# Nanobody design against glutathione S-transferase Y-2

The target is the C-terminal domain of glutathione S-transferase Y-2 from Pichia kudriavzevii. The site is a mostly helical surface with aromatic, methionine and polar side chains.

Target sequence: TTEERATNTRWLSFFNSDFVQAAGGYFMGPNDEIKQQSLQTMLSLLEYIDKHLSQSKYFTNNTILTADIFAFQIFAMAKQFGVDFTHYPNVERFTGEVSQHPIIKNM

Starting binder, a 117-residue nanobody (VHH): QLQLVESGGGLVQAGGSLRLSCTASGSTPAMGWFRQGPGKEREFVASILWEIGHAYYVDSVKGRFTISRDNAKNTLYLQMNSLKSEDTAVYYCAAIRAGDGGVYAHWGKGTRVTVSS

This is the structural model for those sequences.
């Protein structure tokens, strides 16, 4: 629907801008100071994200759309870099559910 | 054991352009460019998340340099435009080893860029 497309676009923009910028600073930052600042920002964003996912199965609706796939990829990457997700149970539930999507399973 | 080989350096007039390349022998979650000018410490220039393509730049090169990659060739690029004498440096390709915040653990031997006025 038009509403689903609008919501998907808003979350894609958030992930491609706010979240990826913080995550990138942590993953690729040139020094420990930048990495720690970026980590704190990313953790604050994860808290916001976790709260949303406590009220919604996926970011857009009950259907997995492109924003959900992109978010899954970034969360999986953050886990590779050692980010602790134990305080974000809804993010972990989301990640587990999206990991079963055919596009992700065929990766 | 990841091997990184840079190329594309050379002598160029101020205002000119150069494109650096770095070929990697294997995969890495992120790669970037650092540079070391005469008598200076090595400084960060730009980096890119390999899968996602998100780029991160030092302020002094924003708008002039573009980092990119070609997944099929395992090759990282740095397009350098509007070059200035202060861009003179040895440019190093670097790759990140993931885990506990990521580390630039793999380095090339460097390629020299000289910008003359």
């Amino acid at each position: 629907t038009t509403e689903e497309r609008a919501t998907n676009t808003r979350w894609l923009s958030f992930f491609n801008s706010d979240f990826v910028q913080a995550a990138g600073g942590y993953f690729m930052g040139p020094n420990d100071e930048i990495k720690q600042q970026s980590l704190q920002t990313m953790l604050s964003l994860l808290e916001y994200i976790d709260k949303h996912l406590s009220q919604s199965k996926y970011f857009t609706n009950n259907t997995i759309l492109t924003a959900d796939i992109f978010a899954f990829q970034i969360f999986a990457m953050a886990k590779q870099f050692g980010v602790d997700f134990t305080h974000y149970p809804n993010v972990e539930r989301f990640t587990g559910e999206v990991s079963q999507h055919p596009i992700i399973k065929n990766m | 054991q990841l091997q990184l080989v840079e190329s594309g350096g050379g002598l160029v007039q101020a205002g000119g352009s150069l494109r650096l390349s770095c070929t990697a022998s294997g995969s890495t979650p992120a790669m970037g460019w650092f540079r070391q000018g005469p008598g200076k410490e090595r400084e960060f220039v730009a980096s890119i998340l390999w899968e996602i393509g998100h780029a991160y730049y030092v302020d002094s090169v924003k708008g002039r340099f573009t980092i990119s990659r070609d997944n099929a060739k395992n090759t990282l690029y740095l397009q350098m435009n509007s070059l200035k004498s202060e861009d003179t440096a040895v440019y190093y390709c670097a790759a990140i080893r993931a885990g506990d915040g990521g580390v630039y653990a793999h380095w090339g031997k460097g390629t020299r860029v000289t910008v003359s006025s």

The site spans target V20 to K35, including a short loop, and target F70 to F81. Numbering is sequential along each chain and follows no antibody scheme. Edits are always to the binder, and the incumbent is the best design so far. All structures and outcomes here are computed, and none has been confirmed by experiment.

## 1. G99A/G101A

Once G99A/G101A is made, the predicted interaction with the target is undermined. In the start, binder G99 hydrogen-bonds to the backbone of target Q80, and binder G101 to target Y26, K35 and F81. The mutant has no reliable pose, so added methyl groups may disturb this glycine-rich loop.

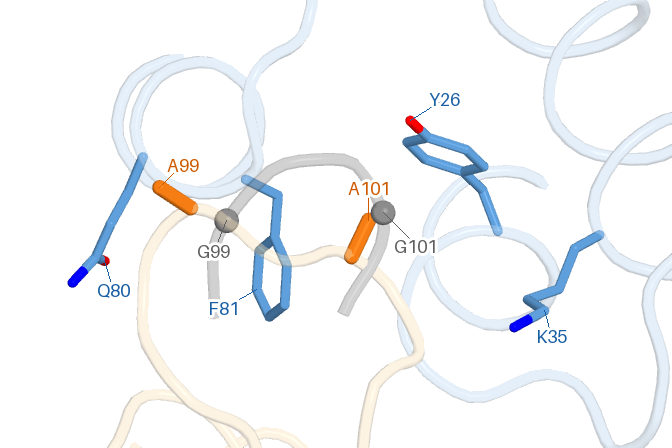
G99A/G101A near target Y26, K35, Q80 and F81, with old side chains gray, new ones orange and target residues blue. These views use one predicted model apiece and draw its polar contacts as dashes; the text goes by what most predictions agree on, which may be fewer bonds.

## 2. P29W/G102E

Predicted affinity following P29W/G102E turns out far lower. Binder P29 rests against target F81 and the G102 backbone bonds to target K35, but the mutant cannot be placed with confidence. Offering an acid near that lysine is evidently not enough in this pairing.

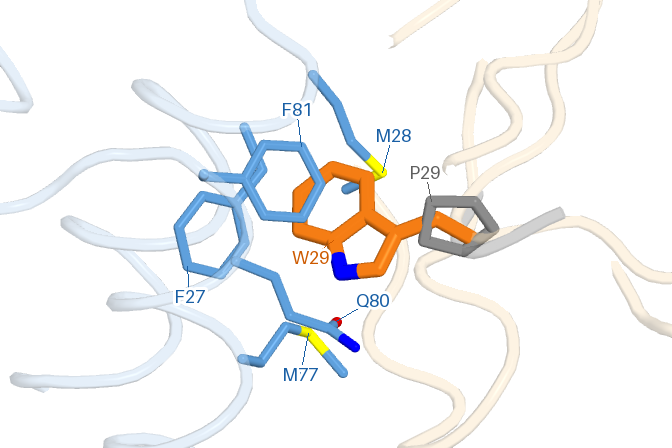
P29W overlaid on the incumbent's pose, near target M77, Q80 and F81.

## 3. G99L/G102I

In the G99L/G102I mutant, the modelled bond with the target is far weaker than in the incumbent. Both glycines use their backbones to reach the target, at Q80 and K35 respectively. No dependable pose remains, perhaps because the loop cannot accommodate both bulky side chains.

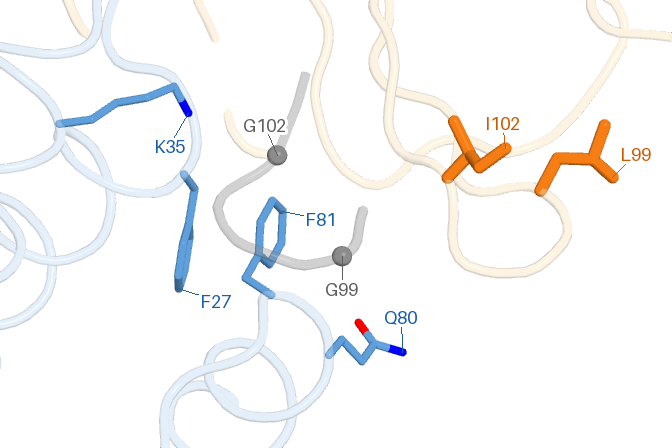
G99L/G102I overlaid on the incumbent's pose, near target F27, K35, Q80 and F81.

## 4. P29L/G102P

Once P29L/G102P is made, the computed interaction is strengthened. Binder L29 touches target Q80 as well as F81, while P102 keeps the backbone bond to target K35 and adds packing against target Y26 and F27. Elsewhere, binder I52 gains target V20, A98 leaves target F81, and G101 loses its bonds to target Y26 and K35. The added nonpolar contact plausibly outweighs these losses, though neither edit can be credited alone. Both are carried forward.

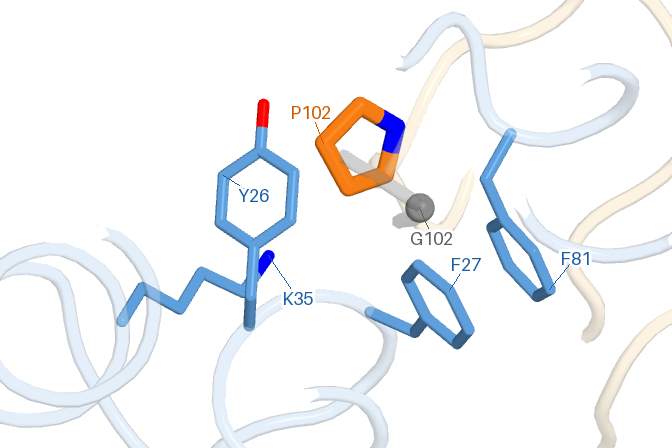
G102P beside target Y26, F27, K35 and F81.

## 5. L29K/Y56L

Expected affinity following L29K/Y56L turns out lower. Binder K29 stays against target F81 and hydrogen-bonds to target Q80, and L56 settles onto target M28, which the tyrosine only grazes. However, binder I52 loses target M77. That loss, or a charge beside an oily patch, may outweigh the new contacts.

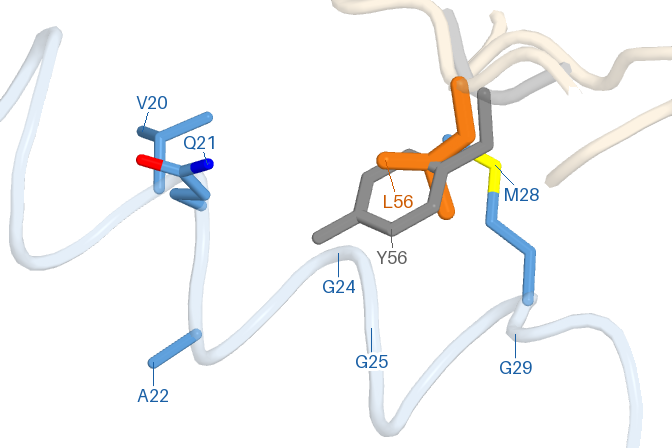
Y56L near target G24, G25 and M28.

## 6. S47Y/E51F

In the S47Y/E51F mutant, predicted binding is much weaker than in the incumbent. Binder S47 sits against target M28, while E51 only brushes target Q73. The mutant lacks a trustworthy pose, possibly because tyrosine overfills the serine's space.

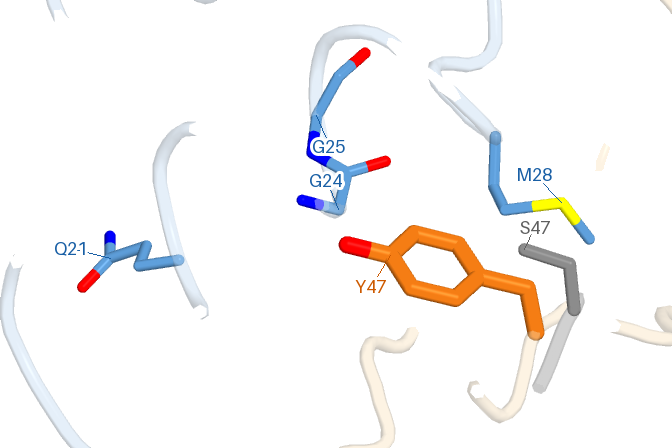
S47Y near target Q21, G24, G25 and M28.

## 7. A30V/L49N

Once A30V/L49N is made, the modelled interaction is severely undermined. Binder L49 nestles among target F27, M28, M77 and F81, with binder A30 at the edge of that cluster. No clear pose survives. Burying a polar amide there is likely costly, although the larger valine may contribute.

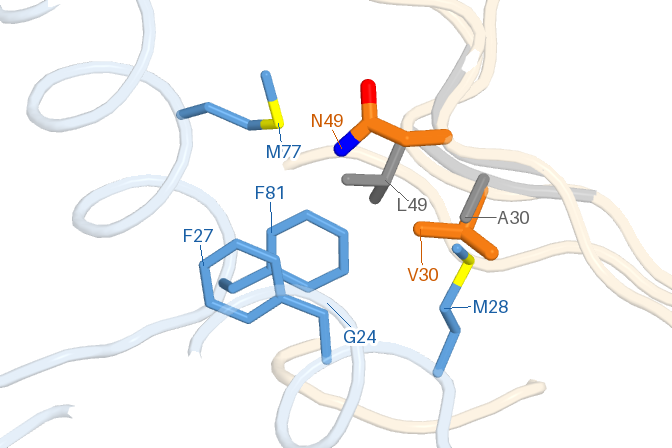
A30V/L49N overlaid on the incumbent's pose, near target F27, M28, M77 and F81.

## 8. L49V/E51D

Computed affinity following L49V/E51D turns out far lower, and the pose is uncertain. Both edits keep their chemical class but shorten the side chain. Since binder E51 hardly meets the target, a reasonable inference is that valine fills the hydrophobic cluster less well than L49.

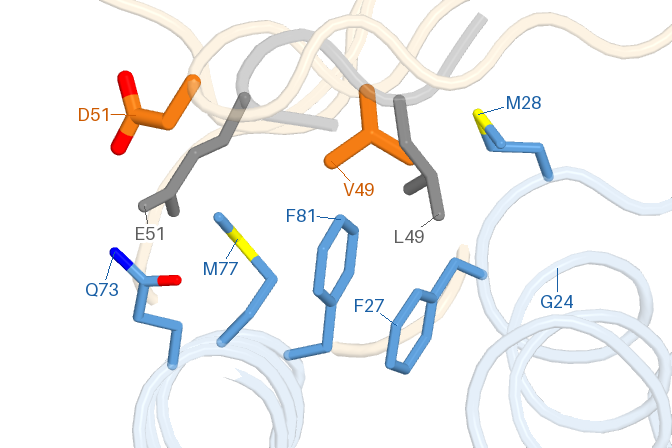
L49V/E51D near target F27, M28, Q73, M77 and F81.

## 9. L29K/P102S

In the L29K/P102S mutant, the bond with the target is predicted to be far weaker. Polar side chains replace binder L29, on target Q80 and F81, and binder P102, on target Y26 and F27. No reliable pose emerges. K29 retains one in mutant 5, which casts suspicion on the serine without isolating it.

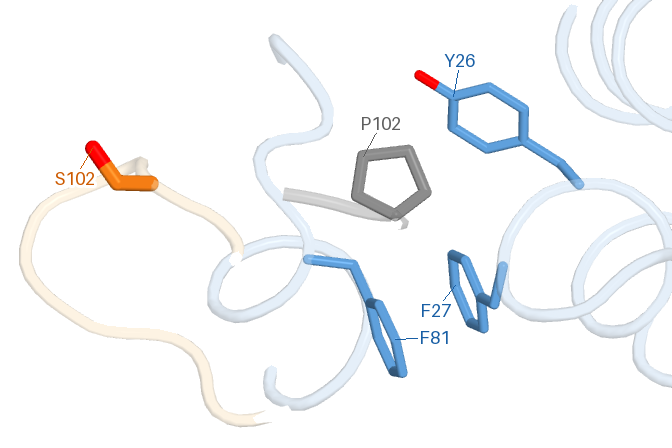
P102S overlaid on the incumbent's pose, near target Y26, F27 and F81.

## 10. Y56T/G101F

Once Y56T/G101F is made, the predicted interaction is badly undermined. Binder Y56 only skims target G25 and M28, as G101 does target F81, yet the mutant has no settled placement. Such light contacts do not explain so large a drop.

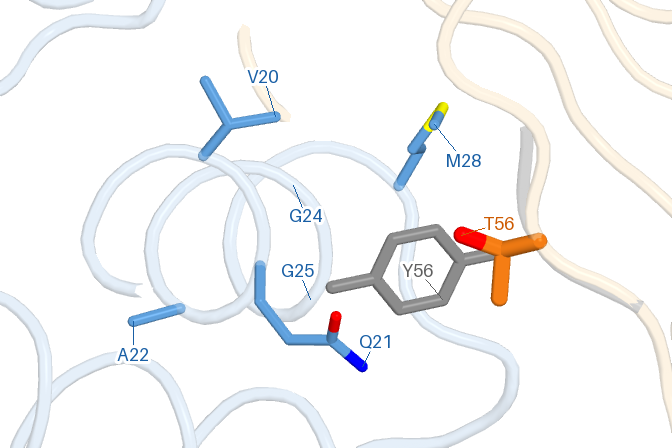
Y56T overlaid on the incumbent's pose, near target G24, G25 and M28.

## 11. L49F/A105L

Modelled affinity following L49F/A105L turns out lower. Binder F49 keeps the leucine's partners and also reaches target V20, A23 and G24, but binder I96 loses target M28. Binder position 105 has no stable contact before or after. The ring may gain its wider reach at a neighbor's expense.

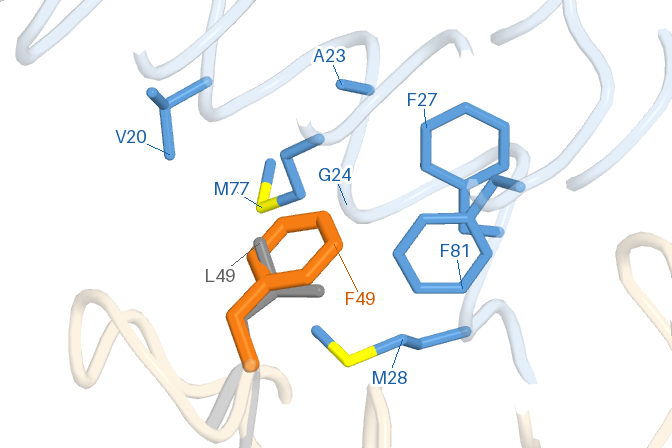
L49F among target V20, A23, G24, F27, M28, M77 and F81.

## 12. D100E/P102V

In the D100E/P102V mutant, the computed bond with the target is stronger than in the incumbent. Binder V102 retains the proline's packing against target Y26 and F27 and its backbone bond to target K35, and adds target F81. Neither acid at binder position 100 holds a lasting contact. Valine's fit among the rings is thus the likelier cause, though it is not tested alone. Both edits join the incumbent.

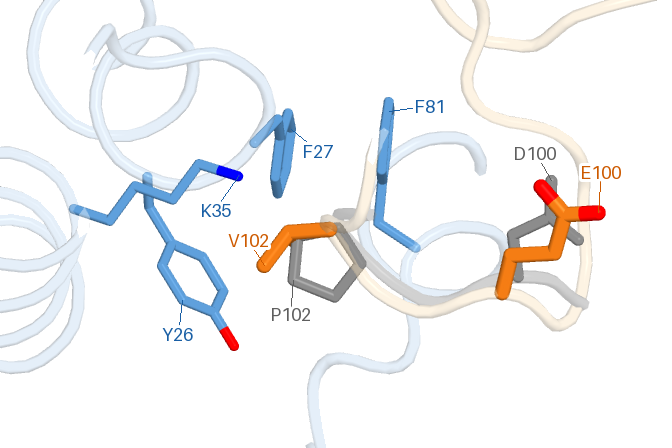
D100E/P102V with target Y26, F27, K35 and F81.

## 13. I96T/G99Q

Once I96T/G99Q is made, the expected interaction is greatly undermined. Binder T96 keeps target F81 but loses target M28, while Q99 makes a backbone bond with target Q80, which the glycine now only grazes. Binder S47 and Y104 lose their hydrogen bonds to the target M28 backbone, and Y104 its packing there too. This loosened grip probably outweighs the new bond.

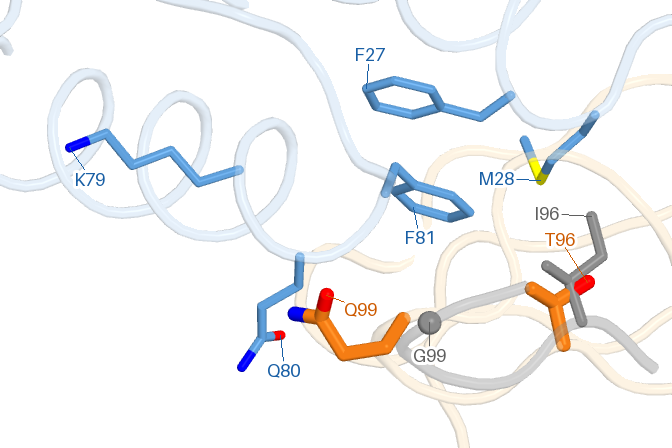
I96T/G99Q near target M28, Q80 and F81.

## 14. L29Y/G101M

Predicted affinity following L29Y/G101M turns out far lower. Binder L29 lies against target Q80 and F81, and G101 lightly touches the latter. The mutant yields no credible pose. Enlarging both residues near the same ring may crowd it.

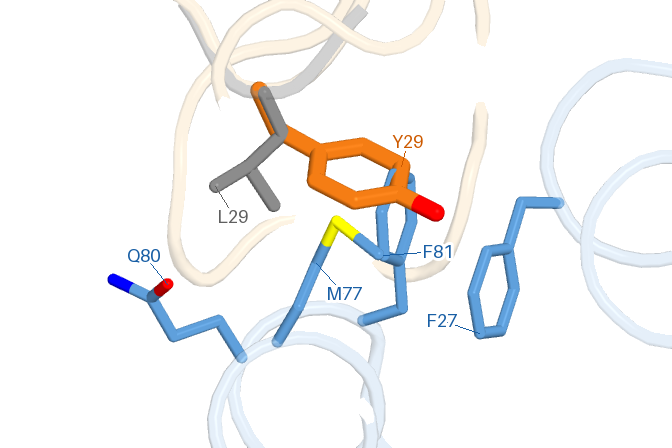
L29Y overlaid on the incumbent's pose, near target F27, M77, Q80 and F81.

## 15. I48L/L49Y

In the I48L/L49Y mutant, modelled binding is far weaker, with no dependable pose. Binder I48 scarcely reaches target M28, whereas L49 fills the hydrophobic cluster. Phenylalanine still docks there in mutant 11, so tyrosine's hydroxyl may be hard to bury, but the accompanying edits differ.

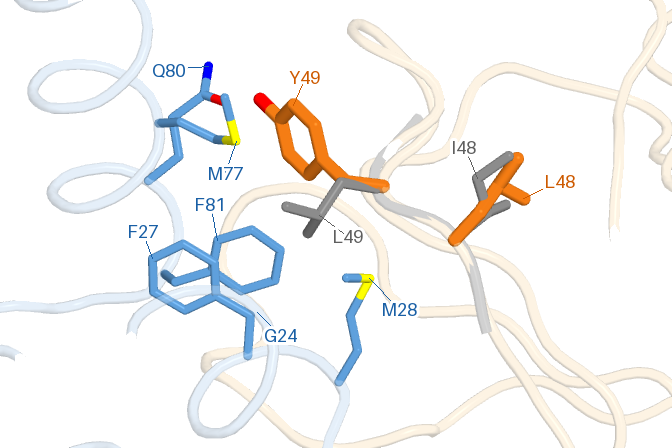
I48L/L49Y near target F27, M28, M77 and F81.

## 16. L29P/L49F

Once L29P/L49F is made, the computed interaction is sharply undermined. Binder position 29 reverts to proline, which in the start touches target F81 but not Q80, and a ring again replaces L49. Each residue permits a pose in an earlier design, but this mutant has no convincing one, so their costs may compound.

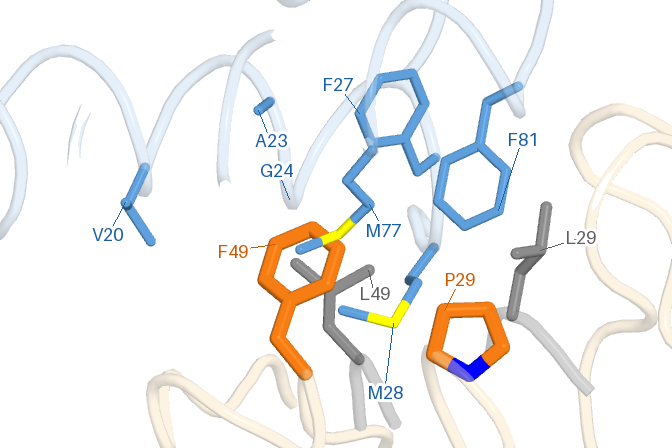
L29P/L49F near target F27, M28, M77 and F81.

## 17. Y56W/I96F

Expected affinity following Y56W/I96F turns out much lower. In the incumbent, binder Y56 now leans on target G25 and P30, and I96 on target M28 and F81. The mutant's placement is unresolved, suggesting that at least one of the larger side chains does not fit.

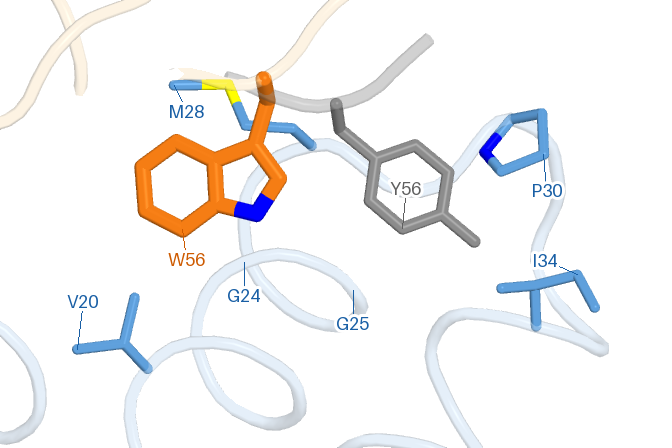
Y56W near target G25, M28, P30 and I34.

## 18. L29M/H54V

In the L29M/H54V mutant, the predicted bond is weaker than in the incumbent. Binder M29 adds target M77 to the leucine's partners, and V54 keeps the histidine's contact with target V20. However, binder I52 loses target V20, while binder S47 loses its hydrogen bond to target M28 and binder Y104 its packing there. As in mutant 11, a local gain seems to unsettle the fit elsewhere.

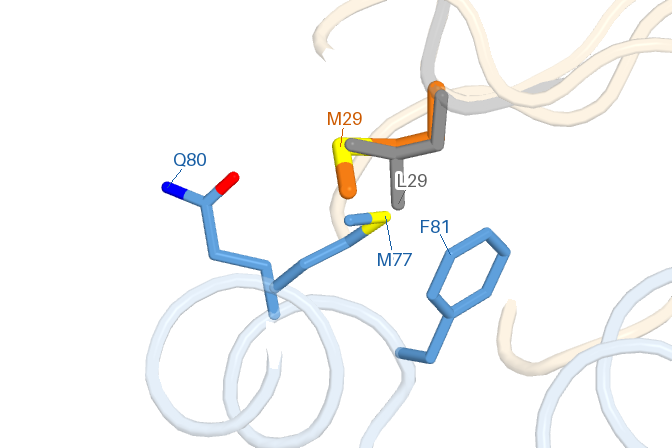
L29M beside target M77, Q80 and F81.

## 19. A30I/A55K

Once A30I/A55K is made, the modelled interaction is heavily undermined. Binder A30 now fits against target M28 and F81, and A55 just grazes target M28. No reliable pose is found. Isoleucine may be too large for the gap, or lysine unwelcome near the methionine.

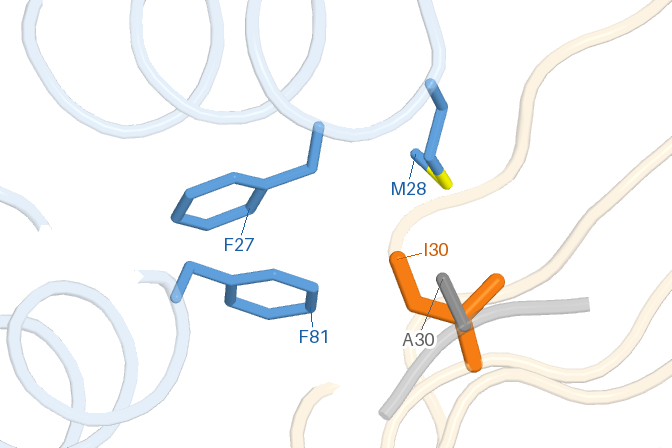
A30I beside target F27, M28 and F81.

## Final design

The best design is mutant 12, which differs from the start by P29L/D100E/G102V. It is predicted to bind far better than the start, and its interface is modelled with confidence.

Final sequence: QLQLVESGGGLVQAGGSLRLSCTASGSTLAMGWFRQGPGKEREFVASILWEIGHAYYVDSVKGRFTISRDNAKNTLYLQMNSLKSEDTAVYYCAAIRAGEGVVYAHWGKGTRVTVSS

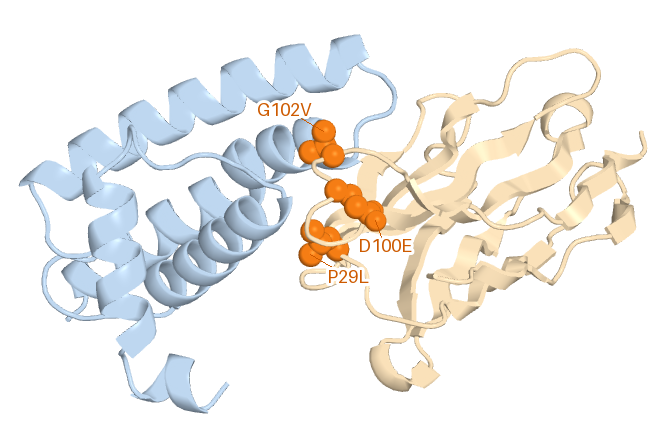
The final complex, with the target pale blue, the binder pale orange and the side chains of P29L/D100E/G102V as orange spheres.

## What this target wants

The predictions favor medium-sized aliphatic side chains around target F27, M28, M77 and F81: leucine at binder positions 29 and 49, isoleucine at 96 and valine at 102, with a small alanine at 30. They also favor keeping the hydrogen bonds from binder S47 and Y104 to the target M28 backbone, and from the binder V102 backbone to target K35. Binder F44, I52, H54 and Y56 complete the rim, covering target V20, G25 and P30.

Because the edits come in pairs, the cautions are inferences. The predictions disfavor polar, shorter or aromatic replacements for binder L49, polar residues at 102, added bulk at 30 or 47, and replacing G99 or G101. New contacts do not pay off in any mutant that loosens the hold on target M28.